# Reading a minibinder's interface with a HicB-like antitoxin

The target is a bacterial protein containing a HicB-like antitoxin domain, and the sequence used here may be only part of the full protein. The binding site combines an exposed strand edge, a helical surface with both hydrophobic and charged side chains, and a loop near the C-terminus.

Target sequence: MIYPFMTLEDDTEITHSEMLANGEVKVYVETPDEKDCFHSMVCYLPAYRVEDVKGYSEEEVAKHVDFIRKAANLILEFSQEGGFNNATAV

Starting minibinder, 78 residues: GPKREEFVAKVDDEHTLRIVRVGKILEIVITSPEDSMIITVRDGTVRVRGNEAFADFLAEYTDLFRDLLHYVRNFLAQ

Predicted complex (target, then binder):
Amino acid sequence: MIYPFMTLEDDTEITHSEMLANGEVKVYVETPDEKDCFHSMVCYLPAYRVEDVKGYSEEEVAKHVDFIRKAANLILEFSQEGGFNNATAV
Amino acid sequence: GPKREEFVAKVDDEHTLRIVRVGKILEIVITSPEDSMIITVRDGTVRVRGNEAFADFLAEYTDLFRDLLHYVRNFLAQ
């Protein structure tokens, strides 16, 4: 399941998974660009391991990880309870 | 039409929490001079918008956001 967390002023969308069996949570970050493409990445908590970077520069990745570090405790708590939107596949 | 219900409280010296409900529409706003977040519930959909500066507030007030999560979920369940 993917749950909304926050949309930023530049339309960067931050979403997260449920907490996985191994205790990790996937945090997805996507930003629309001018050509109808998306920059994207995945950051795994609690390790802050970044994977699947598409389009972002190293500086942009670091900025997103900094945001995630500040929000991490909340994202981890939400991931155990299912986030703001409780729409689950049944 | 449906009555507008409003709750306002200070969270700290700089941040104000405002909750507005009109029928099936809910708006939760936390603002300061420098940062903000808005949660909107409309047509069963939750949207959350904020700025990057709000991240420091998120880090400090986890219990508040847990309460807001539960408030939004209870609102959706009505």
């Amino acid at each position: 399941m993917i749950y909304p967390f926050m949309t930023l002023e530049d339309d960067t969308e931050i979403t997260h998974s449920e907490m996985l069996a191994n205790g990790e949570v996937k945090v997805y970050v996507e930003t629309p660009d001018e050509k109808d493409c998306f920059h994207s990445m995945v950051c795994y908590l609690p390790a802050y391991r970044v994977e699947d970077v598409k389009g972002y520069s190293e500086e942009e990745v670091a900025k997103h990880v900094d945001f995630i570090r500040k929000a991490a405790n909340l994202i981890l708590e939400f991931s155990q309870e299912g986030g703001f939107n409780n729409a689950t596949a049944v | 039409g449906p009555k507008r219900e409003e709750f306002v409280a200070k969270v700290d010296d700089e941040h104000t929490l405002r909750i507005v409900r009109v029928g099936k529409i809910l708006e939760i706003v936390i603002t300061s001079p420098e940062d903000s977040m808005i949660i909107t519930v409309r047509d069963g959909t939750v949207r959350v918008r904020g700025n990057e500066a709000f991240a420091d507030f998120l880090a400090e007030y986890t219990d508040l956001f847990r309460d807001l999560l539960h408030y939004v979920r209870n609102f959706l369940a009505q």

All structures and binding outcomes here come from computation, and none has been measured.

In the starting model, the binder's fifth strand pairs with the target strand around T7. Its first helix lies against target F67 and K70, and its second runs past target L74, E77, F78 and E81 toward F84 in the loop. Mutations are always in the binder, and each design is built from and compared with the best design so far.

## The strand pairing and its hydrophobic neighbors

With V48->T, this binder is predicted to grip the target less well. Binder V48, on the fifth strand, nestles against target F5, M6 and F84. Threonine keeps the backbone hydrogen bond to target T7, but of those hydrophobic partners it retains only M6. The side chains have nearly the same shape, so the cost plausibly comes from putting a hydroxyl in a greasy spot.

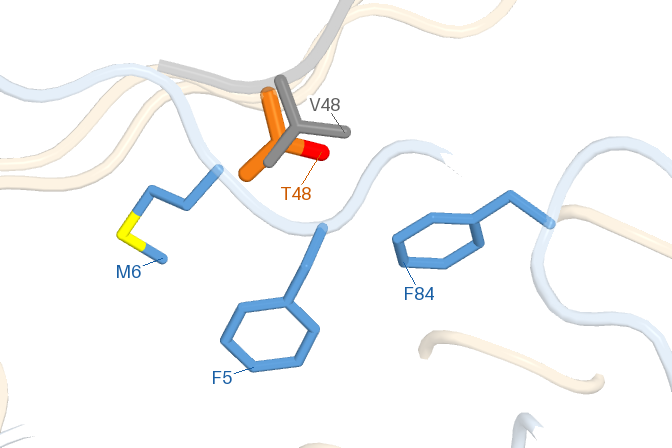
V48->T beside target F5, M6 and F84, with the old side chain in gray, the new one in orange and target residues in blue. Throughout, dashed lines are the polar contacts of just the one model drawn; the description keeps to bonds found in a majority of the models.

After V46->M + N51->F, predicted binding deteriorates sharply. On the fifth strand, methionine keeps valine's contact with target F84 and adds M6 and a backbone bond to T7. Position 51, in the following loop, trades target E9 for F67. The whole binder shifts, and its M37 and I39 lose their hold on the target. The new arrangement apparently fits less well, though neither mutation can be blamed alone.

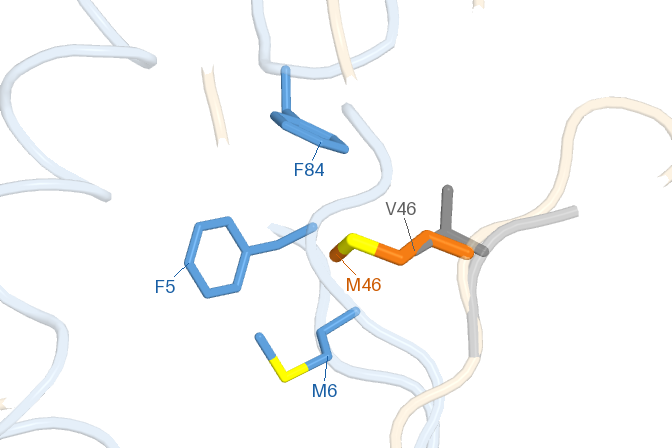
V46->M near target F5, M6 and F84, with the old binder laid onto the new pose.

The expected effect of V48->M is that binding gets neither stronger nor weaker. Methionine preserves valine's contacts with target F5, M6 and F84 and the backbone bond to T7, while nearby contacts come and go. Set beside the threonine result, this suggests that hydrophobic character matters more here than exact shape. The starting design remains the best design so far.

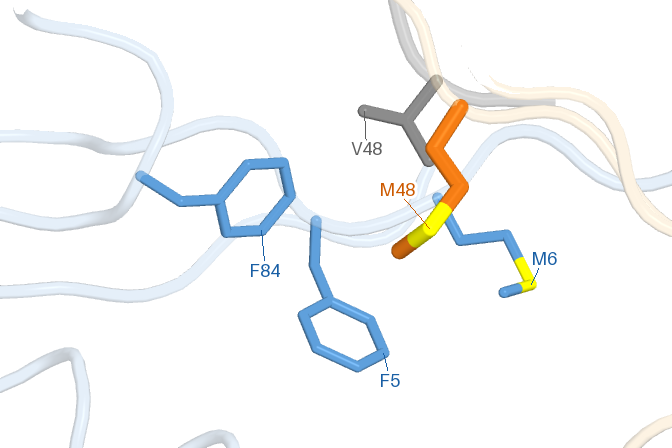
V48->M with target F5, M6 and F84.

Here's the takeaway for R49->G + L58->V: computed binding deteriorates badly. Beforehand, binder R49 rests on target T7, hydrogen-bonds to the L8 backbone and forms a salt bridge with D11, while binder L58, in the first helix, meets target F5 and M6. The variant cannot be placed reliably, so there are no new contacts to read. Glycine may loosen the strand and valine may fall short of the hydrophobic surface, but their effects are not separated.

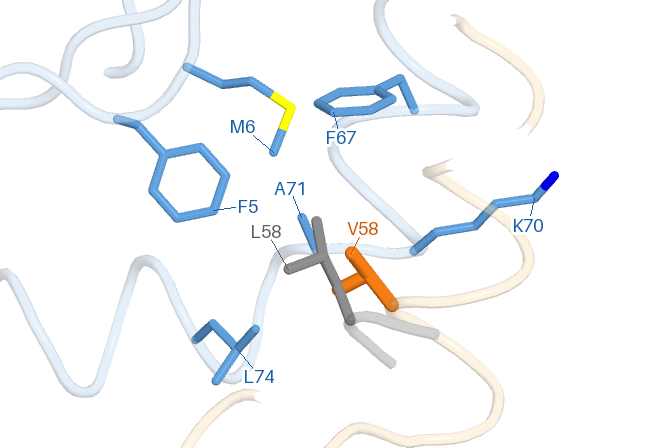
L58->V among target F5, M6, F67, K70, A71 and L74.

With V46->A installed, the design is predicted to be a superior binder. Alanine gives up valine's contact with target F84 and makes a backbone hydrogen bond to N85. Binder G50 also gains a backbone bond to target E9, and binder L58 and R66 reach target A71 and L74, respectively, although some hydrophobic contacts from the strands disappear. A smaller side chain may let the backbones settle together more closely. This becomes the best design so far, and A46 is carried forward.

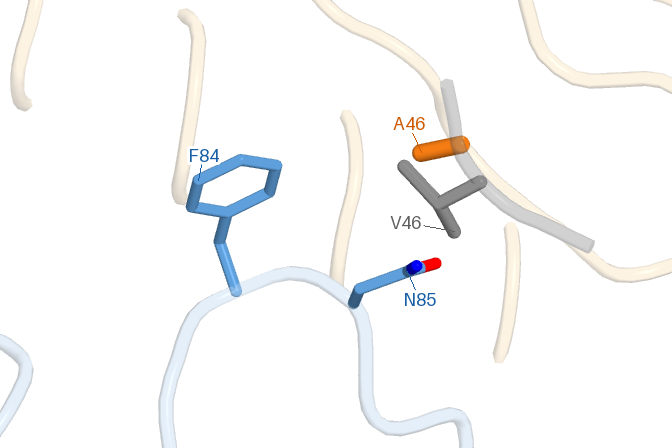
V46->A beside target F84 and N85.

## The second helix and the strand edge

With L69->T + H70->K, the modelled binder holds the target less tightly. Both positions lie in the second helix. Threonine still touches target F78 and F84, as leucine does, but lysine finds no lasting partner to replace histidine's contact with target F78 and hydrogen bond to E81. Either that loss or the smaller, more polar side chain against the aromatic rings could account for the drop.

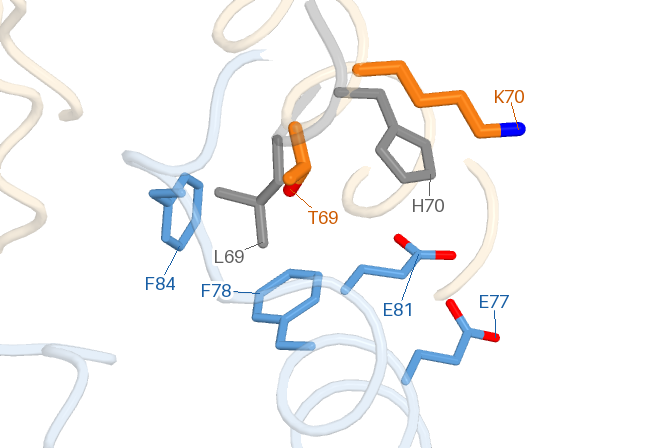
L69->T + H70->K with target E77, F78, E81 and F84.

After R49->K, predicted binding remains comparable. Lysine keeps the positive charge but only grazes target M6 and T7, without arginine's bond to the L8 backbone or its salt bridge to D11. Those interactions look valuable, yet seem to contribute little overall, perhaps because water competes well for the same polar groups. Arginine stays.

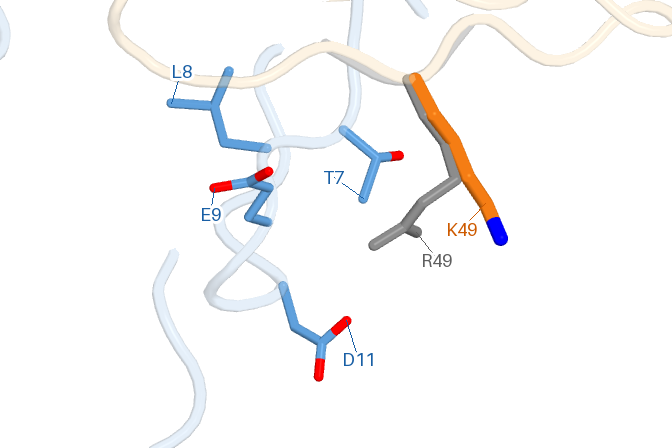
R49->K alongside target T7, L8, E9 and D11.

The expected effect of V72->I is that binding gets much weaker. Binder V72, in the second helix, only just reaches target F84, and isoleucine makes fuller contact with it. Elsewhere, binder L58 loses touch with target L74. The extra methyl group might disturb how the helices sit, but the contacts do not explain a loss this large.

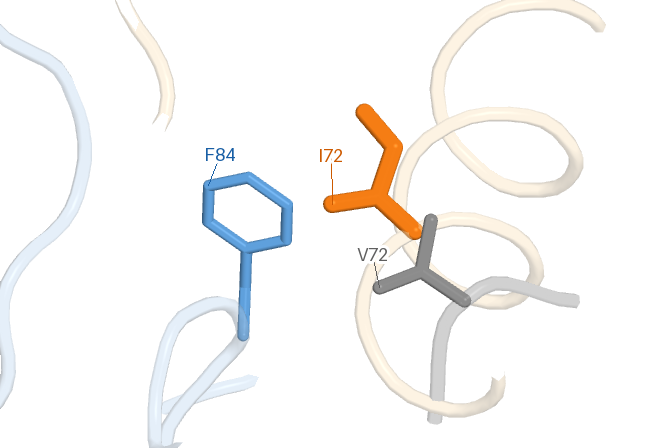
V72->I next to target F84.

For G50->D, the takeaway is that predicted binding deteriorates severely. Binder G50 ends the fifth strand, where its backbone hydrogen-bonds to target T7 and E9. With aspartate there, no dependable bound arrangement emerges. Glycine probably permits a close approach that leaves little room for a side chain, especially a charged one that is costly to bury.

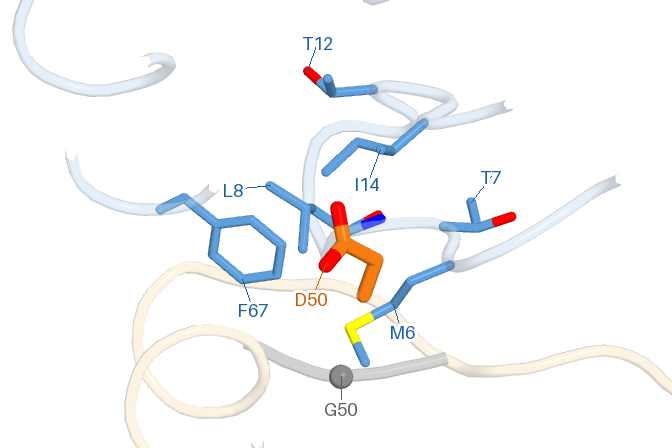
G50->D laid onto the earlier design's pose, with target M6, T7, L8, T12, I14 and F67.

With R49->N installed, the design is expected to be an equivalent binder. Asparagine merely brushes target T7 and drops arginine's links to L8 and D11, while binder A46 picks up contact with target F84. Together with the lysine result, this suggests that position 49 needs neither the salt bridge nor a positive charge. The mutation is not kept.

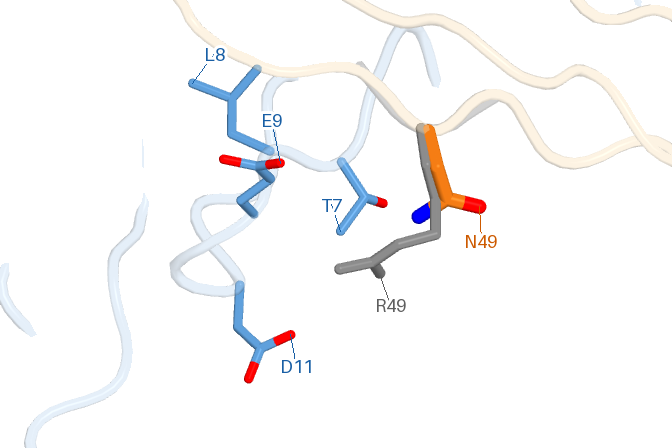
R49->N alongside target T7, L8, E9 and D11.

## The hydrophobic surface and the binder's sheet

With L58->Y + A77->V, the predicted grip on the target is far worse. In the best design so far, binder L58 fits against target F5, A71 and L74, whereas A77, at the end of the second helix, hardly meets target A87. The variant's position on the target is too uncertain to interpret. A bulky, hydroxyl-bearing ring at 58 is the more obvious suspect, but neither mutation is tested alone.

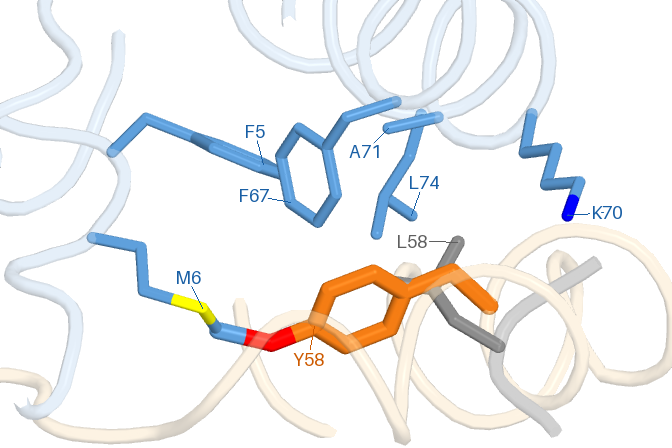
L58->Y among target F5, M6, F67, K70, A71 and L74.

After A46->Y + V48->H, computed binding falls steeply. Tyrosine lies against target P4 and F84 but lacks alanine's backbone bond to N85. Histidine keeps valine's contacts with target M6 and T7, loses F84 and hydrogen-bonds to the F5 backbone. Binder R73 also comes away from target F84. Crowding from the rings, or polarity at 48, may outweigh the new interactions.

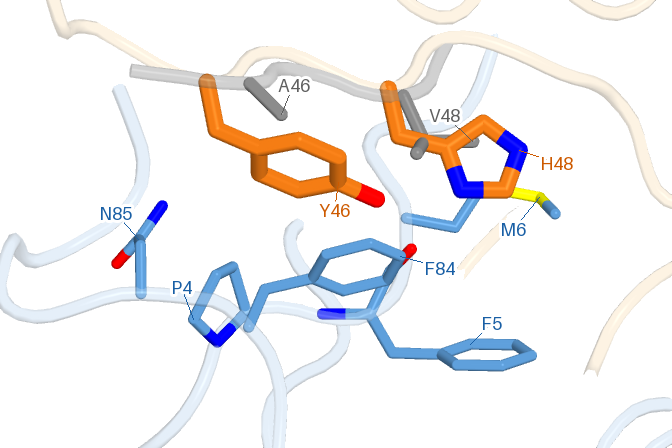
A46->Y + V48->H with target P4, F5, M6, F84 and N85.

The predicted effect of S36->R is that binding gets stronger. Serine, on the binder's fourth strand, scarcely reaches target E9, while the longer, positively charged arginine forms a salt bridge with it. Binder F54 also gains contact with target M6. The likely benefit is a new charge pair beside the paired strands, with no existing contact given up. R36 joins A46 in the best design so far.

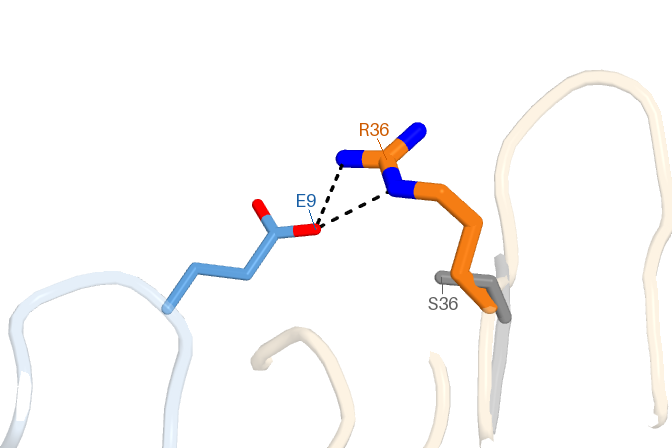
S36->R beside target E9.

## The helical face and the rim of the site

Here's the takeaway for A55->G + F65->M: predicted binding improves. In the first helix, alanine sits against target F67 and K70, which glycine only skims. In the second, methionine takes over phenylalanine's contact with target L74. Binder F54 loses target M6, and binder L58 and R66 lose target L74, so the contacts offer no clear reason for the gain. Less bulk may ease the fit, but the credit belongs to the pair. Both mutations are carried into the best design so far.

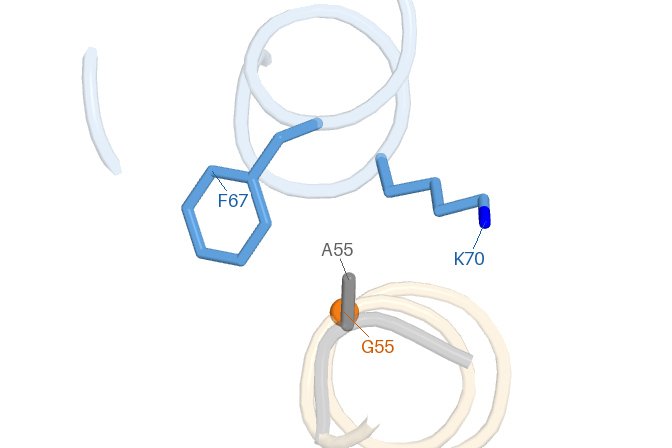
A55->G next to target F67 and K70.

With T45->V in place, the design is predicted to bind about equally well. Threonine, on the fifth strand, makes glancing contact with target N85 and N86, and valine does so only with N85. The position is peripheral, which probably explains why swapping a hydroxyl for a methyl matters so little. Threonine stays.

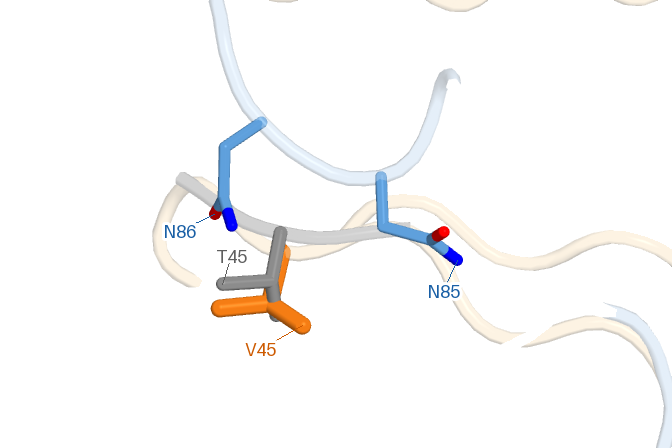
T45->V near target N85 and N86.

With D56->W, the modelled grip on the target is about the same. Aspartate, in the first helix, forms a salt bridge with target K70, whereas tryptophan only brushes that lysine. Binder L58 gains contact with target M6. Either the salt bridge is worth little or the added packing offsets its loss, and D56 is retained.

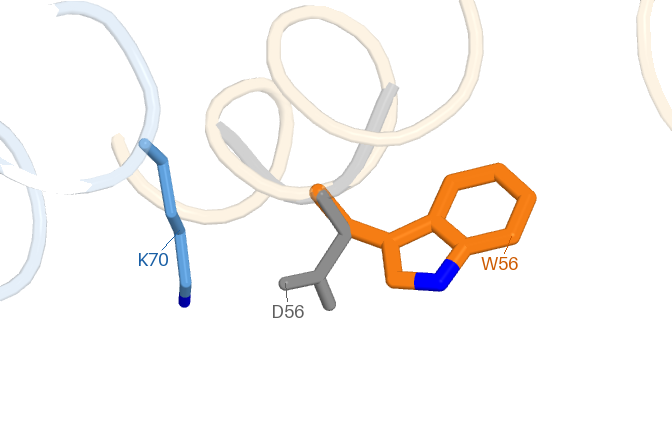
D56->W beside target K70.

After L58->M, computed binding remains comparable. Leucine now touches target F5 and F67, and methionine keeps both while extending to M6, A71 and L74. A flexible hydrophobic chain seems to suit this space, although its broader reach brings no predicted advantage. Leucine stays.

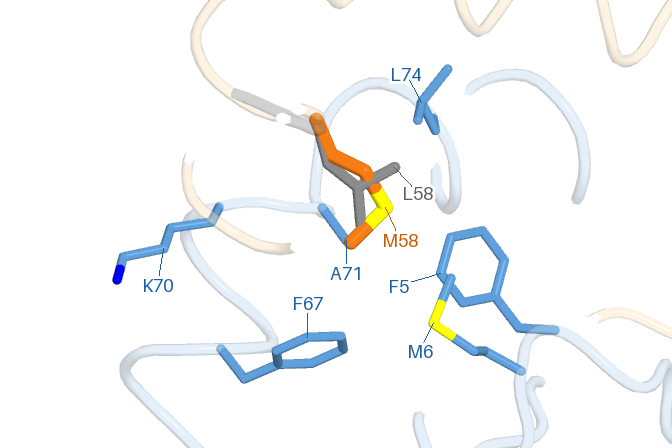
L58->M among target F5, M6, F67, K70, A71 and L74.

## The whole interface

The best design overall carries S36->R + V46->A + A55->G + F65->M, and it is predicted to bind far better than the starting design.

Final sequence: GPKREEFVAKVDDEHTLRIVRVGKILEIVITSPEDRMIITVRDGTARVRGNEAFGDFLAEYTDLMRDLLHYVRNFLAQ

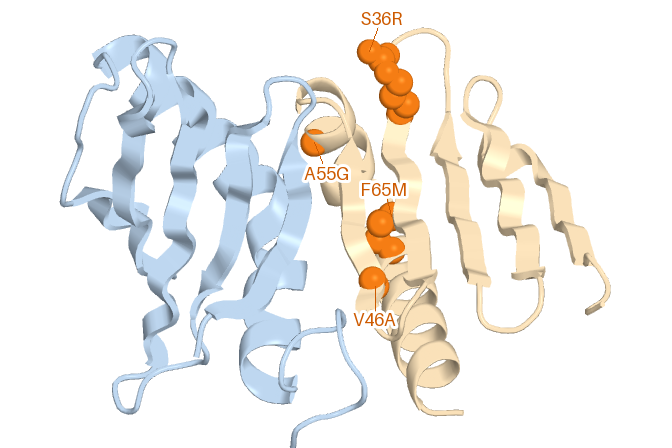
The final complex, with the target in pale blue, the binder in pale orange and side chains that differ from the start as orange spheres.

The predictions favor a binder that pairs closely with the target's strand edge, using the backbone of positions 48 and 50 to bond with target T7 and E9. That goes with glycine at 50, a hydrophobic valine or methionine at 48 against target M6 and F84, and a small alanine at 46 beside target N85. Arginine at 36 supplies a useful partner for target E9. Positions 45, 49 and 56 are more forgiving, even where a substitution removes a salt bridge.

Along the helices, the models favor leucine or methionine at 58 against target F5 and F67, and glycine at 55 together with methionine at 65. Binder L69 and H70 are best kept as a pair against target F78, E81 and F84. Binder R66 and R73 form salt bridges with target E77 and E81, respectively, though no mutation tests their worth.

The clearest things to avoid are aspartate at 50, isoleucine at 72 and a polar threonine at 48. Large side chains at 46, histidine at 48, glycine at 49, phenylalanine at 51, and valine or tyrosine at 58 are also suspect, but each appears only alongside another mutation. Overall, the predictions favor close backbone pairing and modestly sized hydrophobic side chains over extra bulk in the middle of the interface.